# Nanobody design against a Pallidibacillus SCP2 domain-containing protein

The target was the SCP2 sterol-binding domain-containing protein from Pallidibacillus.

Target sequence, possibly one domain of the protein: MIDTARLKKTLVNHKFRALLFPNESTYLKIKTKDQLFTIRLSKECIEIIDNWEGTSDVVLSGDSTVLNEILYGHMKLQDAKELNSIIVEGSFRHQLMMEAILWFNQKLPLTSQ

Starting nanobody (VHH), numbered sequentially along the chain: QVQLQESGGGLVQAGSSLRLACAATGSISSIDIMGWYRQAPGKQRGMVAIINSDGNTVYADSVKGRFTISRDNAKNTVYLQMNSLKPEDTATYYCHAIRFPDRPPPGGSYRYWGQGTQVTVSS

Predicted structure:
Amino acid sequence: MIDTARLKKTLVNHKFRALLFPNESTYLKIKTKDQLFTIRLSKECIEIIDNWEGTSDVVLSGDSTVLNEILYGHMKLQDAKELNSIIVEGSFRHQLMMEAILWFNQKLPLTSQ
Amino acid sequence: QVQLQESGGGLVQAGSSLRLACAATGSISSIDIMGWYRQAPGKQRGMVAIINSDGNTVYADSVKGRFTISRDNAKNTVYLQMNSLKPEDTATYYCHAIRFPDRPPPGGSYRYWGQGTQVTVSS
């Protein structure tokens, strides 16, 4: 299970929010066996939306254990995609922007790759 | 693809200033994030300062108030003004650049490192 309240708190307090978050809202949809929700992300607004019916810019589908690794920056989005551990939909640019946001959610950019 | 060339390093006394520059050249339309990292012998490479194309910045706590990052988007160049230098700032300084391309690039490269420039601060 993904704890949406905890996730929202980390995104609201994201160290790189001013640098990495988009000016206009970007919609990240999360789909697991048991959960479906959308994260609205911008510099000004972060919300969890349970019944978003609009267009999503990125959709992540897969097991909640793998998704938690991605959402908290323990695994890069593109690595999980290449291993077929999740299904990722959305433009390549949106996927990379979202990867940067999620990768740095708890990791400091002080370490080299 | 993209090449990063650092300049401006050197040997200075504590309390002095230096200005580093990094120019990005090659097949580039835009670079989304540019920045500076540093590595002292025996230590891991760490972030010093990063800046996006809109001018938003993040600094390591150890350099806040002393270092200023800036960029010239037309020249794809990032600068690091380093004031009040301390011996603890001694390191190889590396330029870093990140692109968010619309399509996977040939060869798959969208993150880049420079070769590094040495900054040595003596007491």
């Amino acid at each position: 299970m993904i704890d949406t309240a905890r996730l929202k708190k980390t995104l609201v307090n994201h160290k790189f929010r001013a640098l990495l978050f988009p000016n206009e809202s970007t919609y990240l949809k999360i789909k697991t066996k048991d959960q479906l929700f959308t994260i609205r992300l911008s510099k000004e607004c972060i919300e969890i939306i349970d019944n978003w019916e609009g267009t999503s810019d990125v959709v992540l589908s897969g097991d909640s254990t793998v998704l938690n690794e991605i959402l908290y920056g323990h695994m890069k989005l593109q690595d999980a995609k290449e291993l077929n551990s999740i299904i990722v939909e959305g433009s390549f640019r949106h996927q990379l922007m979202m990867e940067a946001i999620l990768w740095f959610n708890q990791k400091l950019p002080l370490t080299s790759q | 693809q993209v090449q990063l060339q650092e300049s401006g390093g050197g040997l200075v006394q504590a309390g002095s200033s230096l200005r580093l520059a990094c120019a990005a050249t090659g097949s580039i339309s835009s670079i989304d994030i540019m920045g500076w990292y540093r590595q002292a012998p025996g230590k891991q490479r760490g972030m010093v300062a990063i800046i996006n194309s809109d001018g938003n910045t993040v600094y390591a706590d150890s350099v806040k108030g002393r270092f200023t990052i800036s960029r010239d988007n037309a020249k794809n160049t990032v600068y690091l003004q380093m004031n009040s230098l301390k011996p603890e700032d001694t390191a190889t300084y590396y330029c870093h650049a990140i692109r968010f391309p619309d399509r996977p690039p040939p060869g798959g490269s969208y993150r880049y490192w420079g070769q590094g420039t040495q900054v040595t601060v003596s007491s």

All structures and binding outcomes here were predicted by a computational model, not measured.

## 1. Binder positions 100 and 109

The first candidate combined p.Phe100Tyr and p.Ser109Asn in CDR3, and it ranked higher than the starting design. Phe100 had lain against the target's helical Arg93, Leu96, Met97 and Ala100, with its backbone hydrogen-bonded to Arg93. Tyrosine, which adds a hydroxyl to the same ring, kept all of this except the Ala100 contact. Neither residue at binder position 109 engaged the target consistently.

Elsewhere, the binder's Asp54 gained a salt bridge to target Lys43, while its Ile33 lost contact with target Leu19. The gain could not be assigned to either mutation alone, and both were carried forward as the baseline.

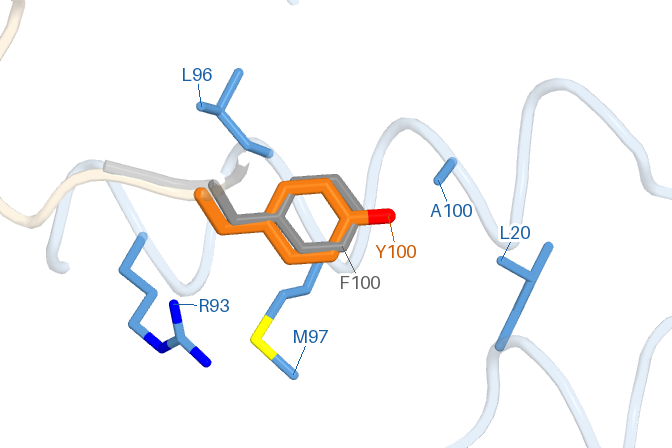
Close-up of p.Phe100Tyr, with the old side chain gray, the new one orange, and target Leu20, Arg93, Leu96, Met97 and Ala100 blue. Throughout, dashed lines are the polar contacts of just the one model drawn; some don't hold up in repeat predictions, and the text doesn't count them.

## 2. Binder position 102

With p.Asp102Gly in CDR3, the candidate was far less likely to bind, by the model. Asp102 had only grazed target Phe92 and Arg93, yet the glycine variant could not be placed reliably. Glycine may have made the loop too flexible, and it also removed a negative charge near the arginine.

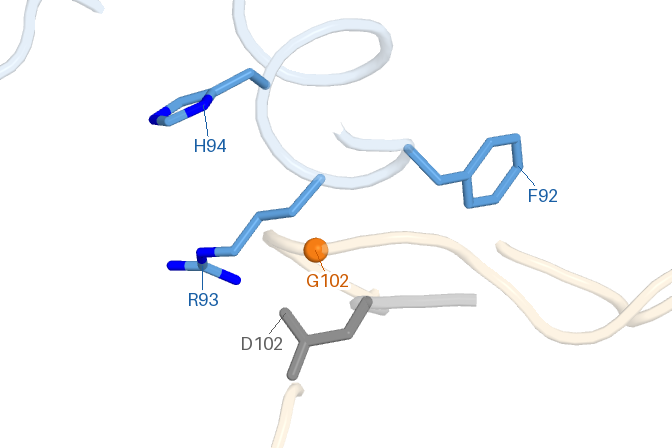
p.Asp102Gly overlaid on the baseline pose, with target Phe92, Arg93 and His94.

## 3. Binder position 100

The CDR3 mutation p.Tyr100Val greatly reduced predicted binding. The tyrosine had covered target Arg93, Leu96 and Met97, whereas valine gave no dependable arrangement of the complex. A short, branched side chain probably could not span the helical surface that an aromatic ring had reached.

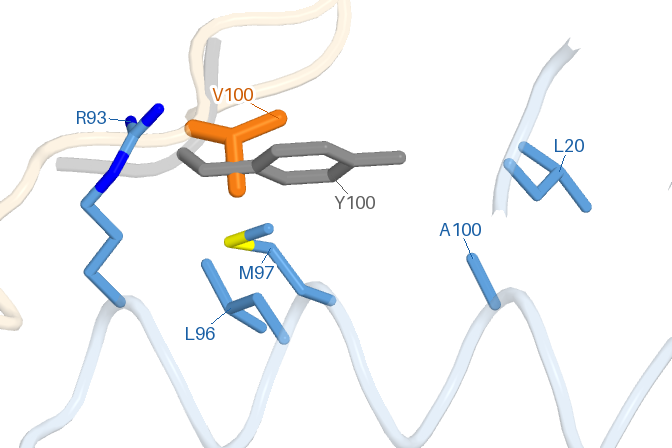
p.Tyr100Val on the baseline pose, beside target Leu20, Arg93, Leu96, Met97 and Ala100.

## 4. Binder positions 32 and 101

Pairing p.Asp32Trp in CDR1 with p.Pro101Gln in CDR3 gave a candidate that ranked far lower. Asp32 had formed a salt bridge with target Arg93. Pro101 had rested on target Phe92 and Leu96 and shared a backbone-to-backbone hydrogen bond with Arg93. The model found no convincing complex once the charge and the rigid, nonpolar ring were both gone, and either loss might have been enough.

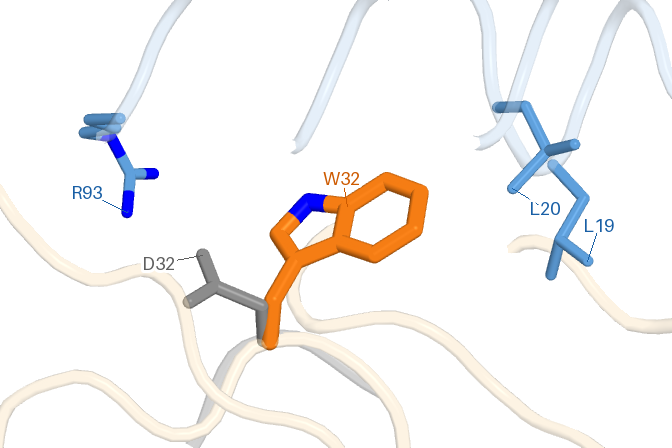
p.Asp32Trp superimposed on the baseline pose, near target Leu19, Leu20 and Arg93.

## 5. Binder position 103

The CDR3 mutation p.Arg103Tyr was expected to reduce affinity sharply. Arg103 had made only marginal contact with target Phe92, but with tyrosine the binder's placement became uncertain. So light a contact did not explain the result.

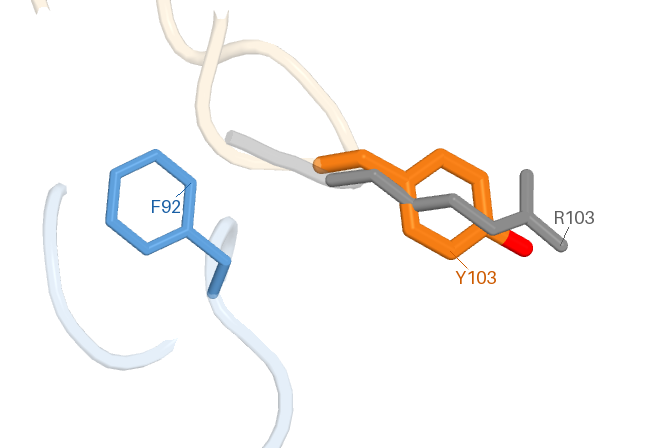
p.Arg103Tyr shown with target Phe92.

## 6. Binder position 56

In CDR2, p.Asn56Ile left the candidate ranked far below the baseline. Asn56 had packed against target Ala18 and hydrogen-bonded to Lys43 in a target loop. Isoleucine's side chain cannot form that bond, which may be why no reliable binding mode emerged.

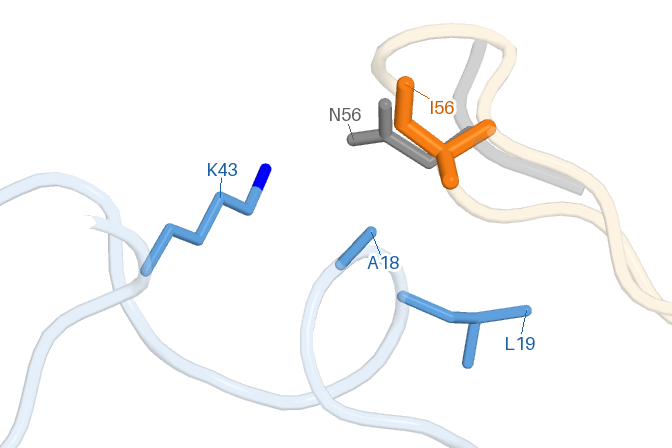
p.Asn56Ile alongside target Ala18, Leu19 and Lys43.

## 7. Binder position 110

Predicted binding fell steeply with p.Tyr110Gln in CDR3. The tyrosine had sat against target Phe92 and Leu96, the same hydrophobic pair that the binder's Pro101 touched. The model could not settle on a complex with glutamine, plausibly because a flexible polar side chain made a poor cover for that patch.

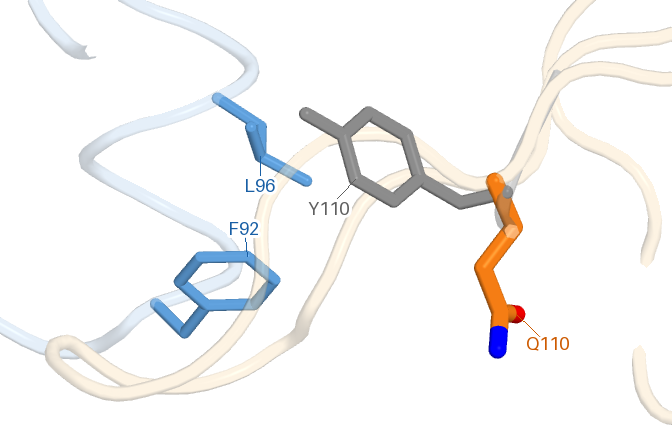
p.Tyr110Gln laid onto the baseline pose, with target Phe92 and Leu96.

## 8. Binder position 102

The CDR3 mutation p.Asp102Glu was expected to enhance affinity. Where aspartate had merely brushed target Phe92 and Arg93, glutamate packed against Arg93. Its extra methylene presumably supplied the reach while preserving a negative charge near the arginine, although no salt bridge was seen. This candidate became the baseline.

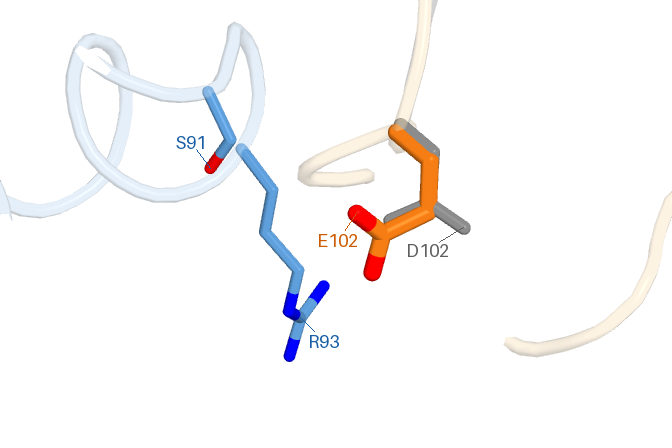
p.Asp102Glu next to target Ser91 and Arg93.

## 9. Binder positions 56 and 98

A candidate carrying p.Asn56Lys in CDR2 and p.Ile98Thr in CDR3 was much less likely to bind, by the model. Asn56 had contacted target Ala18 and Lys43, whereas Ile98 had no lasting partner on the target. The variant had no trustworthy docked structure.

Lysine would have put a positive charge beside target Lys43 and, like isoleucine earlier, could not accept a hydrogen bond from it. That was a plausible cause, but an effect of Thr98 on the loop could not be excluded.

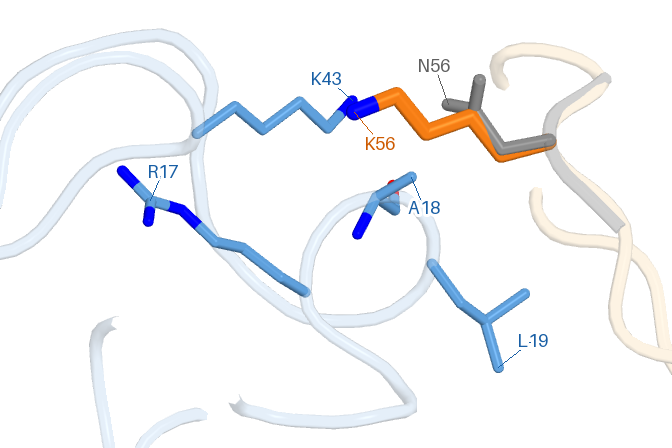
p.Asn56Lys overlaid on the baseline pose, with target Arg17, Ala18, Leu19 and Lys43.

## 10. Binder positions 96 and 105

Together, the CDR3 mutations p.His96Thr and p.Pro105Phe ranked far lower than the baseline. The binder's His96 had made no persistent target contact, and its Pro105 had only skimmed target Phe92, so the contacts did not explain why the complex became ill-defined. One or both residues may have supported the shape of the loop.

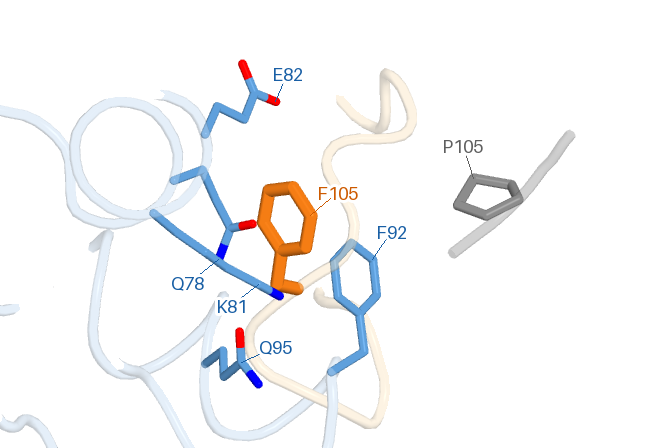
p.Pro105Phe on the baseline pose, among target Gln78, Lys81, Glu82, Phe92 and Gln95.

## 11. Binder positions 52 and 57

Introducing p.Asn52Arg and p.Thr57Ile into CDR2 strongly reduced predicted binding. Asn52 had both packed on target Leu19 and hydrogen-bonded to its backbone, while Thr57 had no regular contact. The model could not position the double mutant with confidence. A long, charged arginine may have been unable to reproduce the close fit of asparagine, though it was never tested alone.

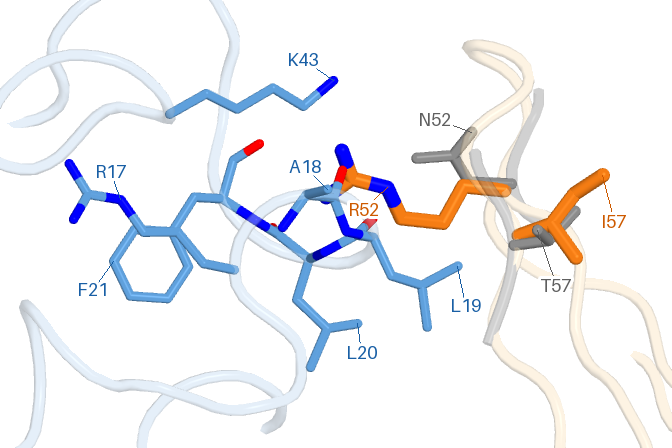
p.Asn52Arg and p.Thr57Ile superimposed on the baseline pose, with target Arg17, Ala18, Leu19, Leu20, Phe21 and Lys43.

## 12. Binder positions 33 and 51

The combination of p.Ile33Ser in CDR1 and p.Ile51Arg in CDR2 was expected to reduce affinity greatly. In this baseline, Ile33 was again resting on target Leu19, and Ile51 touched it faintly. No credible complex was obtained for the variant. Serine offered less hydrophobic surface to the leucine, and arginine may have disturbed the nanobody's own packing, but the two effects could not be separated.

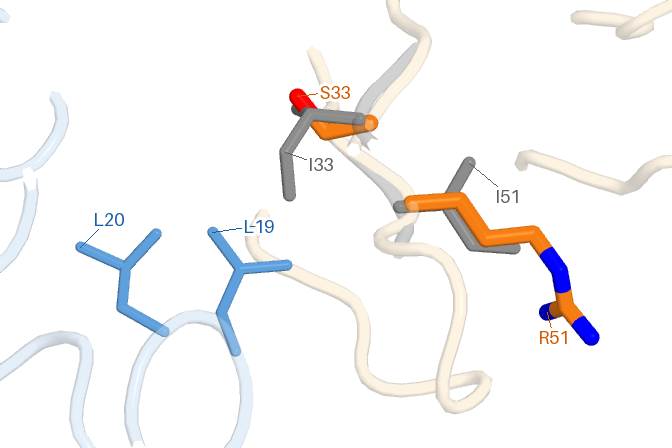
p.Ile33Ser and p.Ile51Arg laid onto the baseline pose, near target Leu19 and Leu20.

## 13. Binder positions 101 and 111

With p.Pro101Leu and p.Arg111Tyr in CDR3, the candidate dropped far down the ranking. Pro101 had packed on target Phe92 and Leu96 and bonded to the Arg93 backbone. Arg111 had formed a salt bridge with target Glu99, despite lying near the like-charged Lys76. The pair removed both a backbone constraint and a charge interaction, and either could have contributed to leaving the binding geometry unresolved.

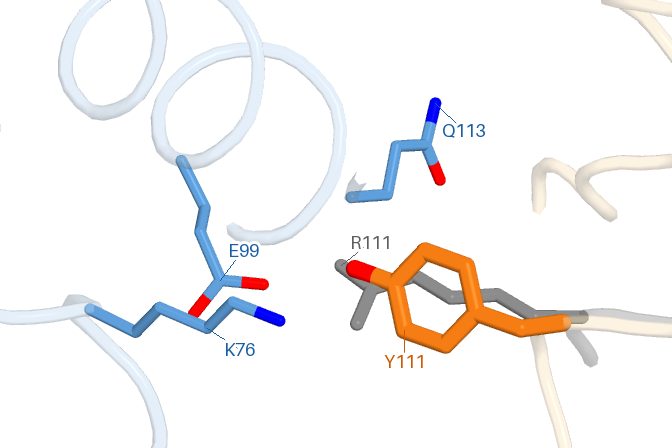
p.Arg111Tyr on the baseline pose, with target Lys76, Glu99 and Gln113.

## 14. Binder position 104

The CDR3 mutation p.Pro104Phe made binding far less likely, by the model. Pro104 had packed against target Phe92, and phenylalanine yielded no well-supported complex. Both side chains are nonpolar, which suggested that proline's compactness or its hold on the backbone mattered more than added hydrophobic area.

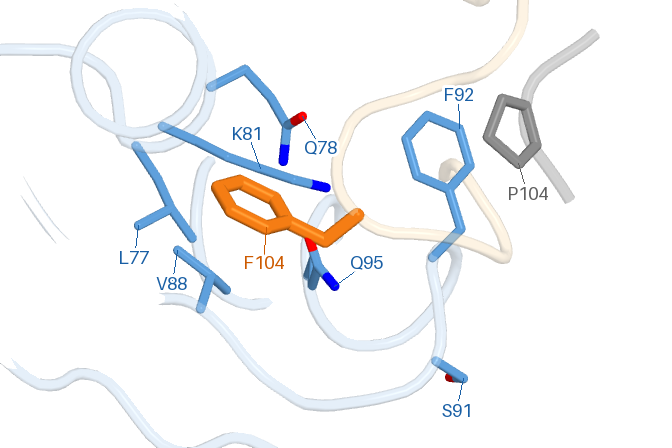
p.Pro104Phe overlaid on the baseline pose, amid target Leu77, Gln78, Lys81, Val88, Ser91, Phe92 and Gln95.

## 15. Binder position 50

Predicted binding improved with p.Ile50Leu in CDR2. Isoleucine had touched target Phe16 and Leu19, while leucine kept only the Leu19 contact, so the gain was not explained by broader packing. Leucine has the same size but branches farther from the backbone, and it may have fitted against Leu19 more comfortably. The mutation was added to the baseline.

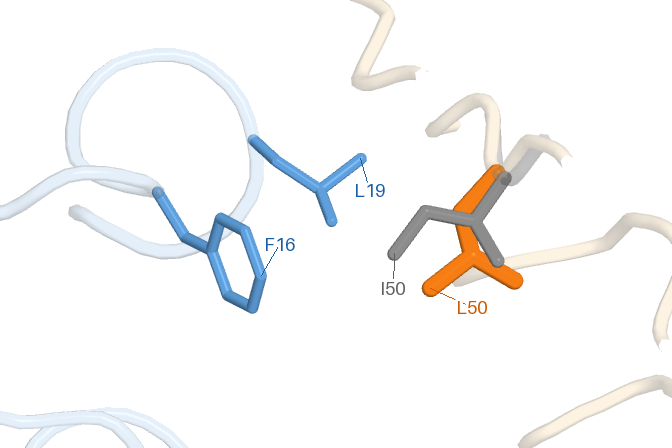
p.Ile50Leu beside target Phe16 and Leu19.

## 16. Binder position 101

The candidate with p.Pro101Met in CDR3 ranked much lower. Methionine could in principle have matched proline's nonpolar packing on target Phe92 and Leu96, yet the model found no consistent way to dock it. This single mutation fitted the earlier paired glutamine and leucine results. Proline probably held the loop in a shape suited to both that packing and the backbone hydrogen bond with target Arg93.

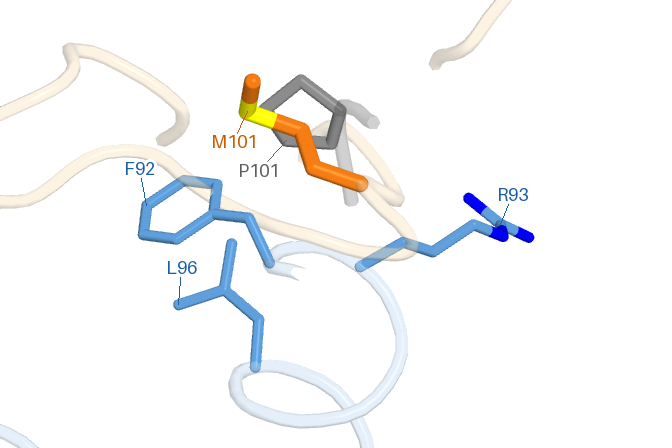
p.Pro101Met superimposed on the baseline pose, with target Phe92, Arg93 and Leu96.

## 17. Binder position 111

On its own, the CDR3 mutation p.Arg111Tyr reduced predicted binding. Tyrosine removed the like-charge pairing with target Lys76, but it replaced the salt bridge to target Glu99 with a hydrogen bond. The binder's Pro101 also lost its backbone bond to target Arg93, while framework Met47 gained contact with target Phe16.

The salt bridge appeared to be worth the nearby repulsion. This loss was milder than in candidate 13, suggesting that p.Pro101Leu had added to that one, although the baselines differed.

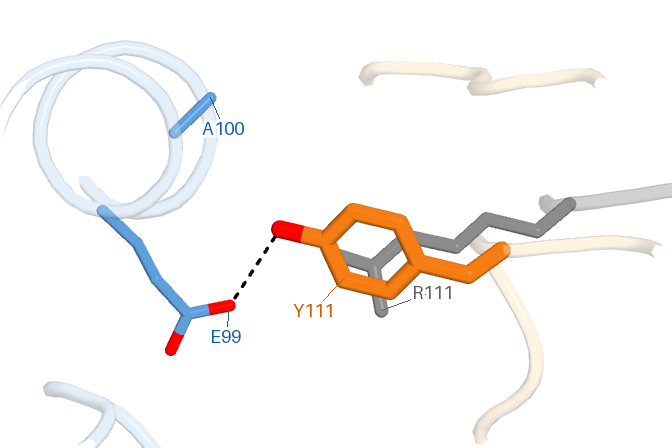
p.Arg111Tyr near target Glu99 and Ala100.

## 18. Binder positions 50 and 100

Combining p.Leu50Thr in CDR2 with p.Tyr100Trp in CDR3 was expected to reduce affinity substantially. The smaller, more polar threonine scarcely reached target Leu19, on which leucine had packed. Tryptophan kept tyrosine's interactions with target Arg93, Leu96 and Met97 and added Ala100, but the binder's Arg111 lost its salt bridge to target Glu99. The wider aromatic contact did not make up for these losses, though tryptophan's own effect remained unknown.

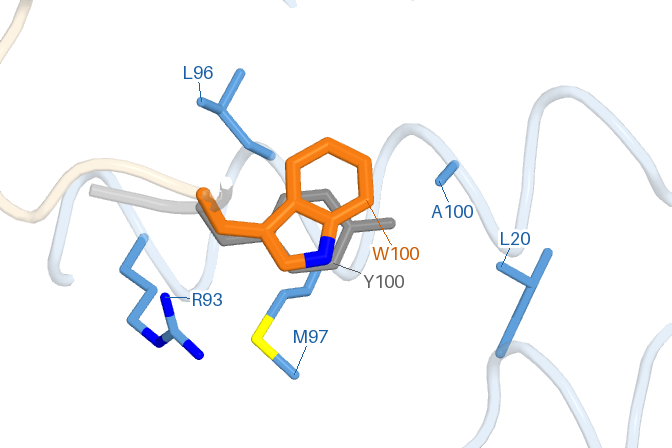
p.Tyr100Trp with target Leu20, Arg93, Leu96, Met97 and Ala100.

## 19. Binder position 102

With p.Glu102Val in CDR3, the candidate ranked lower than the baseline. Glutamate had packed on target Arg93, whereas valine only glanced off Arg93 and Phe92. The binder's Met47 gained contact with target Phe16 without offsetting the loss. Across aspartate, glycine, glutamate and valine, the results suggested that this position benefited from having a side chain, preferably a long, acidic one that reached the arginine.

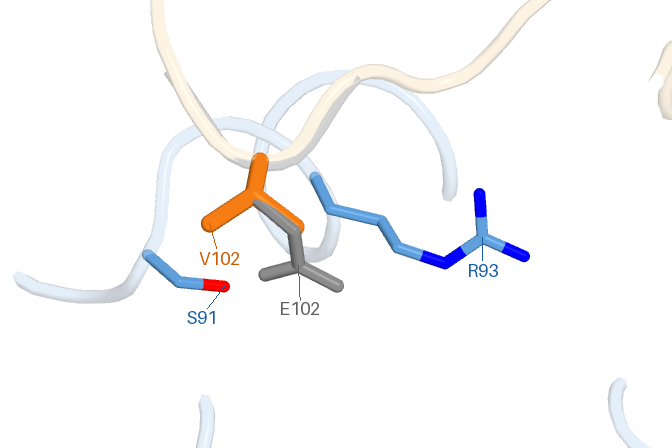
p.Glu102Val beside target Ser91 and Arg93.

## Final design

Candidate 15 was the best overall, carrying p.Ile50Leu, p.Phe100Tyr, p.Asp102Glu and p.Ser109Asn. It ranked far higher than the starting nanobody, and its predicted interface was of moderate confidence.

Final sequence: QVQLQESGGGLVQAGSSLRLACAATGSISSIDIMGWYRQAPGKQRGMVALINSDGNTVYADSVKGRFTISRDNAKNTVYLQMNSLKPEDTATYYCHAIRYPERPPPGGNYRYWGQGTQVTVSS

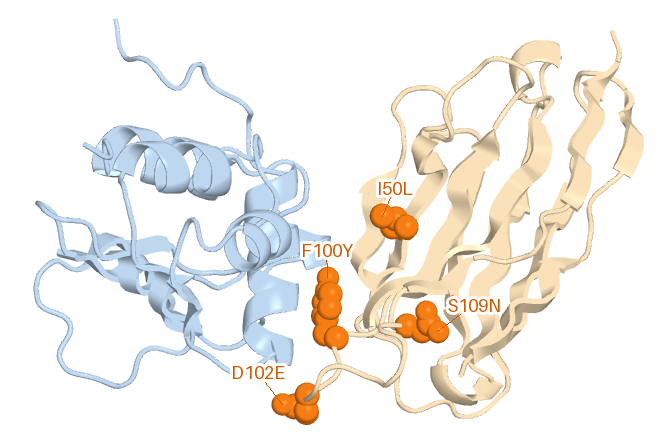
The whole final complex, with the target pale blue, the binder pale orange and the side chains that differ from the start as orange spheres.

## What this target wants from a binder

The predictions favored a CDR3 that covered the target's helical surface at Phe92, Arg93, Leu96 and Met97. That meant aromatic rings at binder positions 100 and 110, with tyrosine at both in the best design, and compact, rigid prolines at 101 and 104. Charged partners completed this region: binder Asp32 formed a salt bridge with target Arg93, Glu102 packed against the same arginine, and Arg111 paired with target Glu99.

On the target's other patch, the predictions favored nonpolar packing together with short polar side chains from CDR2. Binder Leu50 rested on target Leu19 and Val58 on Phe16, while Asn52 hydrogen-bonded to the Leu19 backbone. Binder Asp54 hydrogen-bonded to target Asn23 and formed a salt bridge with Lys43, to which Asn56 also bonded. Of these, only positions 50 and 56 were tested by single mutations.

The predictions argued against replacing those two prolines, giving up the aromatic rings, removing the hydrogen-bond acceptor at 56 or neutralizing Arg111. They also discouraged treating lightly contacting CDR3 positions as free to vary, since glycine at 102 and tyrosine at 103 each brought a large loss. Every favored candidate made conservative substitutions that kept the side chain's character and adjusted its reach, branching or polarity.